# Editing a nanobody against a Flavobacteriaceae HMA domain-containing protein

Target, an HMA domain-containing protein: MILVFKTNIFKQLEFHVKALLYSLKNISTIDFDFEDCDKILRVEATEDLSSEIELLLNSKGFYCKELE

Starting nanobody, numbered sequentially: QWQLVESGGGLVQAGGSLRLSCTASGFSVSIATLGWYRQTAGNEREWVAAITSLGIIGYADSVKGRFTISRDNAKNTVYLQMNSLKPEDTAVYYCAALDEARAGSPDAETYWGQGTPVTVSS

All structures and binding outcomes here were computed, not measured.

## Round 1: T33I/L34M/T110L

In the binder's CDR1, Thr33 packed against target Phe15 and His16, hydrogen-bonding to the latter, while Leu34 grazed Phe15. CDR3's Thr110 met Phe15 and hydrogen-bonded to the backbone of target Gln12. Grafting T33I/L34M/T110L onto the starting design, the first parent, loosened its predicted grip. No reliable pose emerged, but neither isoleucine nor leucine can supply threonine's hydrogen-bonding hydroxyl, which may have mattered.

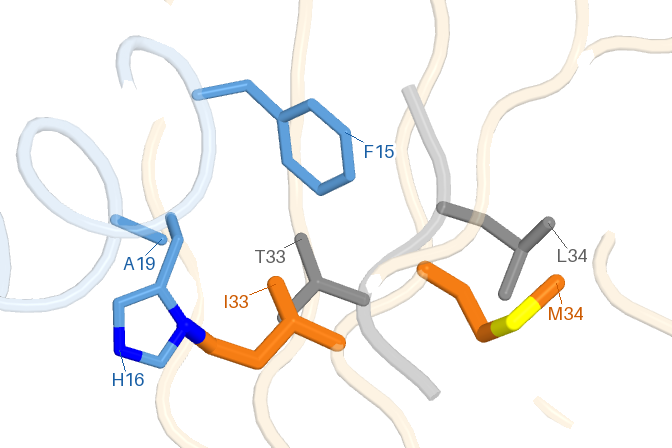
T33I and L34M near target Phe15, His16 and Ala19, with old side chains gray, new ones orange and target residues blue. Here and below, any dashes link polar atoms that lie close in one sampled model; the description keeps to bonds found in a majority of the models.

## Round 2: T33H/G35F

These CDR1 edits put rings in place of Thr33, the partner of target His16, and Gly35, which brushed target Phe15. With them, the binder was predicted to bind far less tightly. Its placement was uncertain; the rings may have crowded the target helix.

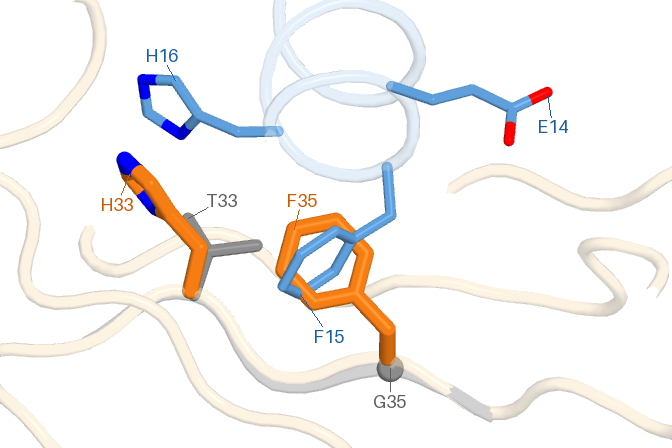
T33H and G35F overlaid on the parent's pose, near target Glu14, Phe15 and His16.

## Round 3: L34M/A103V

Binder Leu34 skimmed target Phe15, and CDR3's Ala103 lightly touched target Leu13, His16 and Phe62. L34M/A103V was predicted to benefit binding, and the variant became the parent. Val103 packed against those same residues, while Met34 stayed marginal. The added hydrophobic contact may have helped here, although neither edit was tested alone.

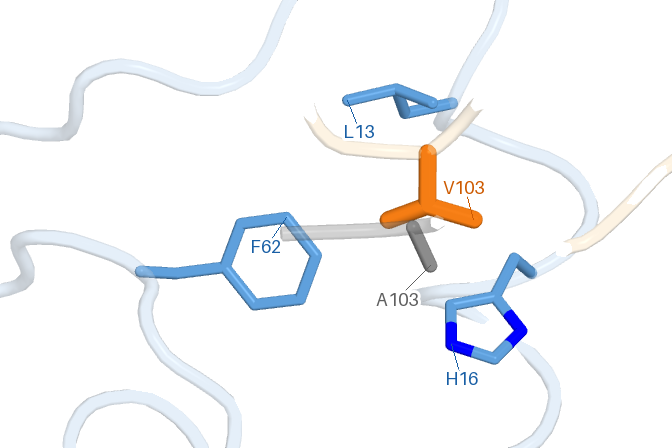
A103V beside target Leu13, His16 and Phe62.

## Round 4: I57A/V103A/P106L

CDR2's Ile57 grazed target Ala19 and Ser23. In CDR3, Val103 rested against target Leu13, His16 and Phe62, and Pro106's backbone hydrogen-bonded to target Gln12. Relative to the parent, the variant was expected to bind worse. Its contacts were unresolved, but trimming hydrophobic side chains or losing proline's rigidity could have unsettled the loops.

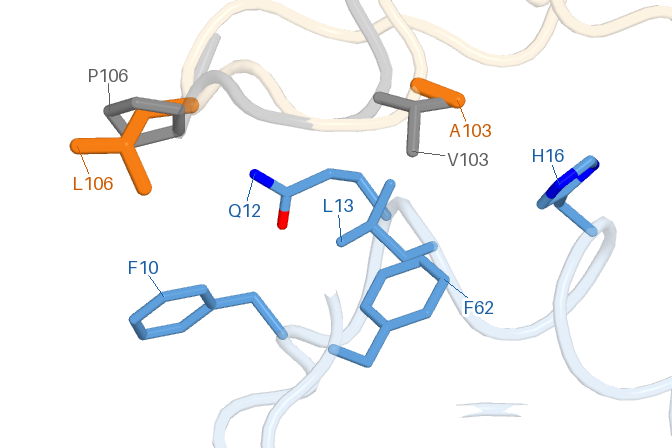
V103A and P106L near target Gln12, Leu13, His16 and Phe62.

## Round 5: T33F/Y59V

Binder Thr33 lay against target Phe15 and hydrogen-bonded to His16, while CDR2's Tyr59 just reached target Tyr22. Benchmarked against the parent, the variant ranked far lower for predicted binding. No dependable pose resulted. As with isoleucine and histidine, phenylalanine may fit poorly where a small hydroxyl-bearing residue sat.

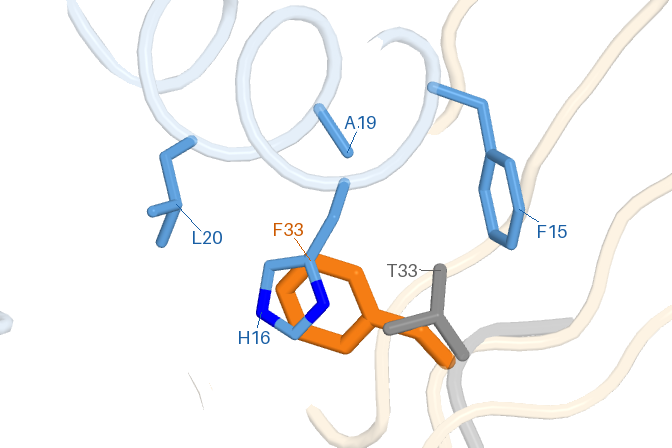
T33F beside target Phe15, His16, Ala19 and Leu20.

## Round 6: Y59H/V103A/A108G

Binder Tyr59 brushed target Tyr22, and Val103 leaned on target Leu13, His16 and Phe62. CDR3's Ala108 skimmed target Gln12 and Leu13. Grafting these edits onto the parent improved its modelled grip, and all were carried forward.

His59 and Gly108 made only glancing contact. The restored Ala103 packed against Leu13, and Thr33 regained packing against His16. Target Gln12 now hydrogen-bonded to the backbones of binder Ala103 and Ser105 instead of Pro106. Glycine's flexibility may have let CDR3 resettle, though its contribution was not isolated.

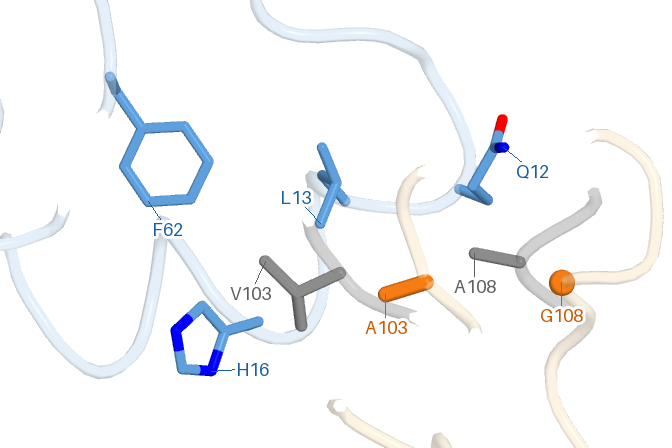
V103A and A108G near target Gln12, Leu13, His16 and Phe62.

## Round 7: G58R/A96I/S105H

CDR2's Gly58 lightly touched target Ala19, Tyr22 and Ser23. In CDR3, Ala96 packed against target Phe15, and Ser105's backbone bonded to target Gln12. With these edits, the modelled binder appeared to bind far less tightly. It could not be placed reliably; larger side chains at 58 or 96 may have obstructed the target helix.

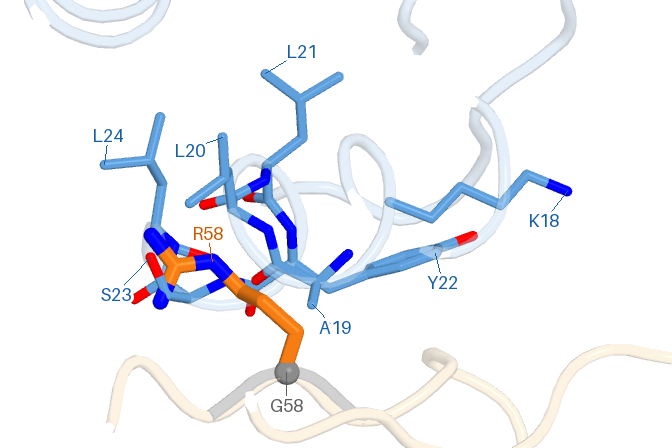
G58R overlaid on the parent's pose, near target Ala19, Tyr22 and Ser23.

## Round 8: G58F/A97V

Binder Gly58 skirted the target helix around Ala19, and CDR3's Ala97 grazed target Phe15. G58F/A97V was predicted to be highly detrimental to binding. No trustworthy pose emerged. Both edits added bulk, suggesting that light contact need not mean spare room.

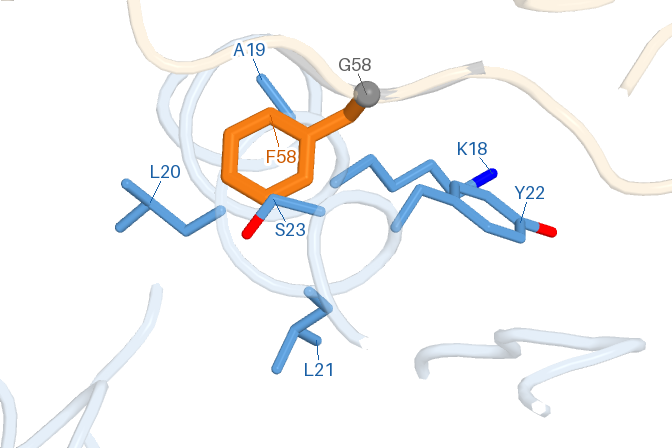
G58F overlaid on the parent's pose, near target Ala19, Tyr22 and Ser23.

## Round 9: L54E/S105T/G108E

CDR2's Leu54 just reached target Lys60. Binder Ser105 bonded through its backbone to target Gln12, which Gly108 brushed. Relative to the parent, the variant was expected to bind about the same, and it was not kept. Glu54 formed a salt bridge with Lys60 and Glu108 packed against Gln12, but the backbone bonds from binder positions 103 and 105 disappeared. Gains and losses may have cancelled.

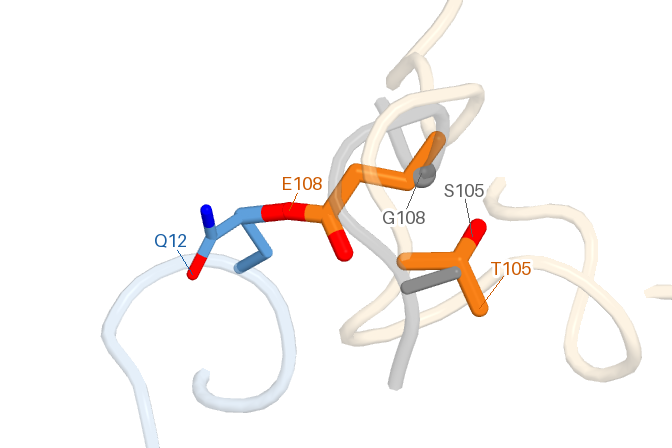
G108E and S105T beside target Gln12.

## Round 10: M34Y/A50I/G58V

CDR2's Ala50 sat against target Phe15, which binder Met34 skimmed, while Gly58 bordered the same target helix. Benchmarked against the parent, the variant ranked far lower for computed binding. Its contacts were uncertain, but every edit enlarged a residue, making crowding plausible.

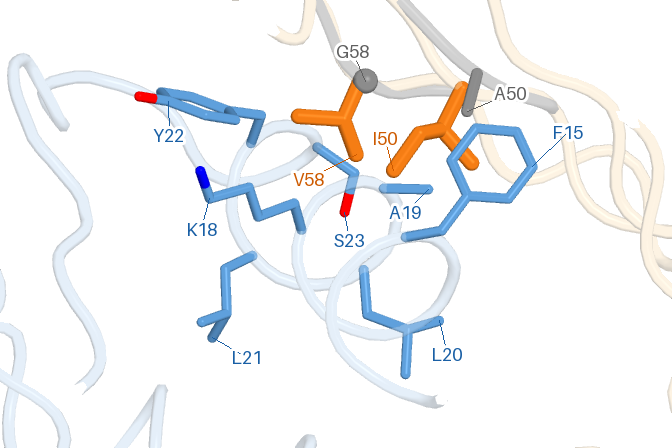
A50I and G58V overlaid on the parent's pose, near target Phe15, Ala19 and Tyr22.

## Round 11: G35Y/G58W/A96K

Binder Gly35 grazed target Phe15, Ala96 packed against it, and Gly58 lay farther along the target helix. Grafting these edits onto the parent greatly loosened its predicted grip. No clear pose resulted. Besides the aromatic bulk, lysine's charge probably suited the hydrophobic surroundings of Phe15 poorly.

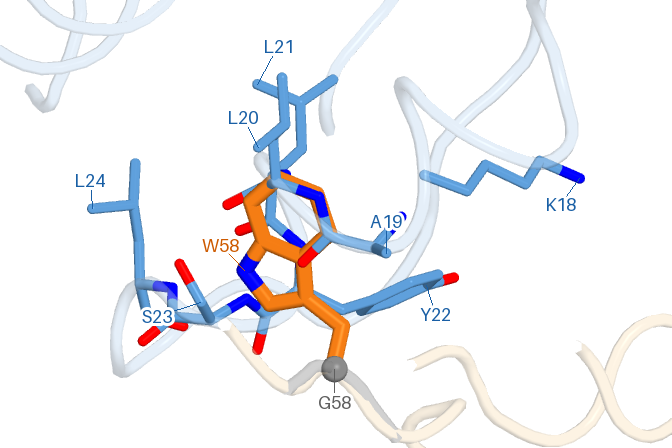
G58W overlaid on the parent's pose, near target Ala19, Tyr22 and Leu24.

## Round 12: T33I/L98A/G104A

Binder Thr33 engaged target Phe15 and His16. In CDR3, Leu98 also met Phe15, while Gly104 had no consistent partner. With these edits, the binder was predicted to bind far less tightly. The pose was unresolved, but losing threonine's hydrogen bond and leucine's packing could both have contributed.

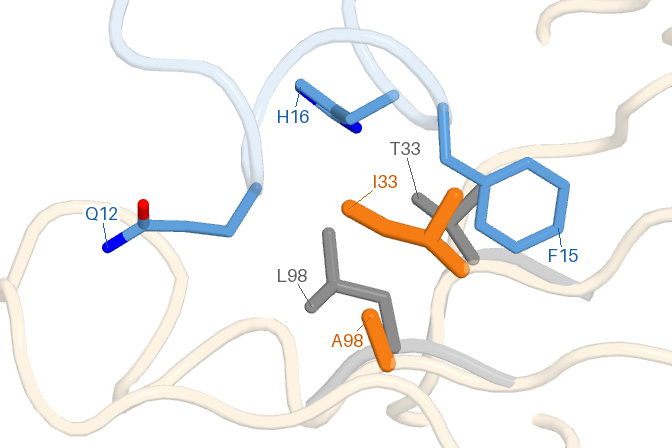
T33I and L98A overlaid on the parent's pose, near target Gln12, Phe15 and His16.

## Round 13: G35F/G58W

Binder Gly35 lightly touched target Phe15, as Gly58 did target Ala19, Tyr22 and Ser23. G35F/G58W was computed to be strongly detrimental to binding. No reliable contacts could be assigned. Since only these glycines changed, at least one probably provides clearance or a backbone shape that aromatic residues cannot.

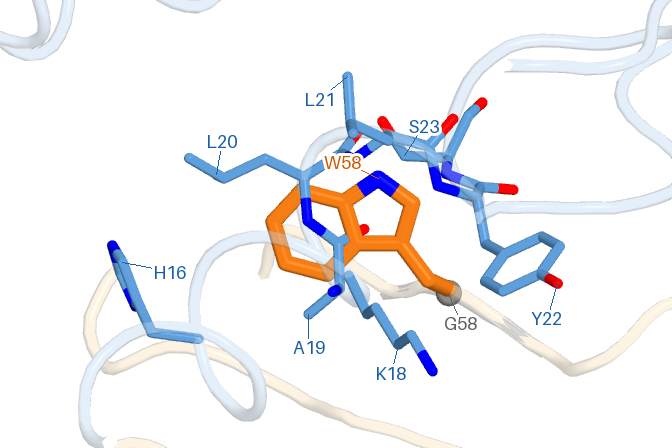
G58W overlaid on the parent's pose, near target His16, Ala19 and Tyr22.

## Round 14: G58R/L98F/A103K

Binder Gly58 flanked the target helix and Leu98 rested on target Phe15. Binder Ala103 met target Leu13 and bonded through its backbone to Gln12. Relative to the parent, the variant was expected to bind far worse. With no dependable pose, the effects of added bulk and positive charge could not be told apart.

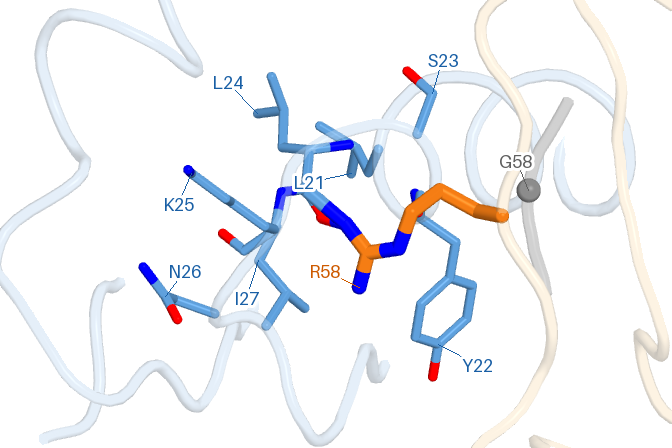
G58R near target Tyr22, Ser23, Leu24 and Ile27.

## Round 15: E100M/S105A

In CDR3, Glu100 packed against target His16, and Ser105's backbone bonded to target Gln12. Benchmarked against the parent, the variant ranked about equally for predicted binding and was set aside. Met100 and Ala105 preserved those contacts, and binder Leu98 gained packing against target Leu13. Apparently neither glutamate's charge nor serine's hydroxyl was essential.

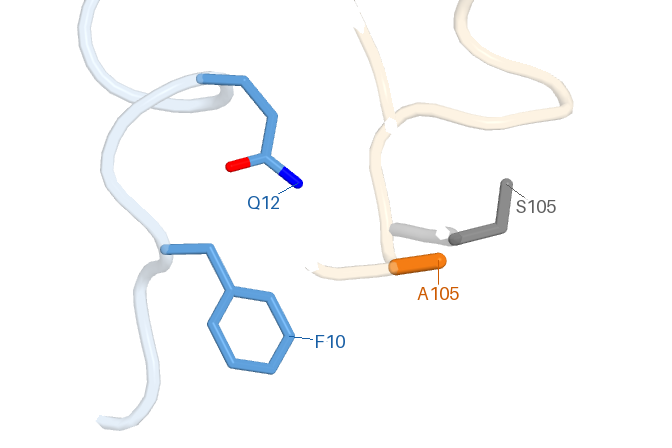
S105A beside target Phe10 and Gln12.

## Round 16: L54D/T110Q

Binder Leu54 grazed target Lys60, and Thr110 by now only brushed target Gln12. Grafting L54D/T110Q onto the parent improved its predicted grip, and both edits were kept. Asp54 formed a salt bridge with Lys60, while the longer Gln110 reached target Phe15. Either could have helped; a similar salt bridge came with no net gain in round 9, alongside different edits.

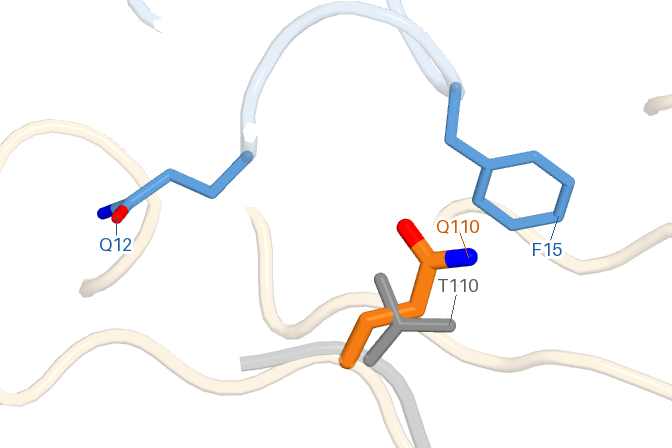
T110Q beside target Gln12 and Phe15.

## Round 17: G35W/I56V/R102E

Binder Gly35 skimmed target Phe15, CDR2's Ile56 packed against target Leu20, and CDR3's Arg102 just reached target Gln12. With these edits, the modelled binder appeared to bind far less tightly. Its placement was uncertain. Crowding by tryptophan would fit the other aromatic variants at 35, though the shorter valine or the charge reversal may also have hurt.

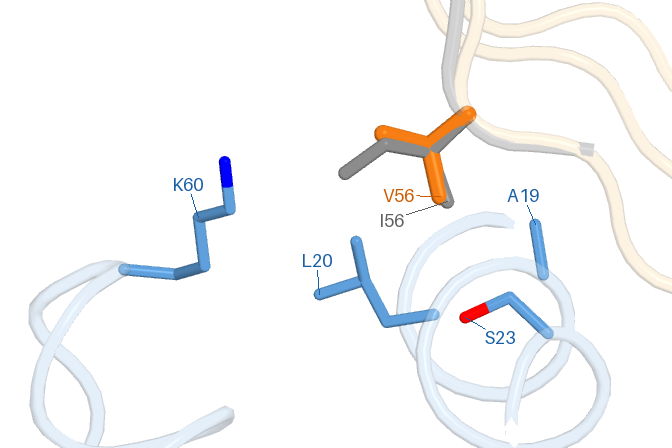
I56V overlaid on the parent's pose, near target Ala19, Leu20, Ser23 and Lys60.

## What this target wants from a binder

The best design came from round 16. It carried L34M/L54D/Y59H/A108G/T110Q and ranked far above the start for predicted binding, with a confidently modelled interface.

Final sequence: QWQLVESGGGLVQAGGSLRLSCTASGFSVSIATMGWYRQTAGNEREWVAAITSDGIIGHADSVKGRFTISRDNAKNTVYLQMNSLKPEDTAVYYCAALDEARAGSPDGEQYWGQGTPVTVSS

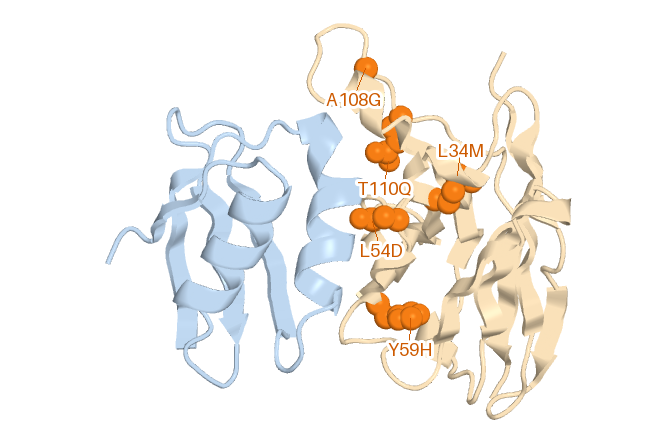
The final complex, with the target pale blue, the binder pale orange and side chains that differ from the start as orange spheres.

The predictions favor surrounding target Phe15 with the binder's aromatic Tyr37 and Trp47, small Ala50 and Ala96, and longer Leu98 and Gln110. Framework Trp47 also hydrogen-bonded to Phe15's backbone and lay against target Lys18, Ala19 and Tyr22. At target His16, they favor a small hydrogen-bonding residue, Thr33, supported by packing from binder Thr52 and either glutamate or methionine at 100.

Around this core, the favored design placed hydrophobic Ile56 against target Leu20, acidic Asp54 opposite target Lys60, and the CDR3 backbone at 103 and 105 within hydrogen-bonding reach of target Gln12.

The predictions argue against enlarging binder Gly35, Gly58, Ala50 or Ala96, and against replacing Thr33 or Leu98. Because edits always came in groups, these cautions are firmest at 33, 35 and 58, where varied replacements repeatedly accompanied weaker predicted binding.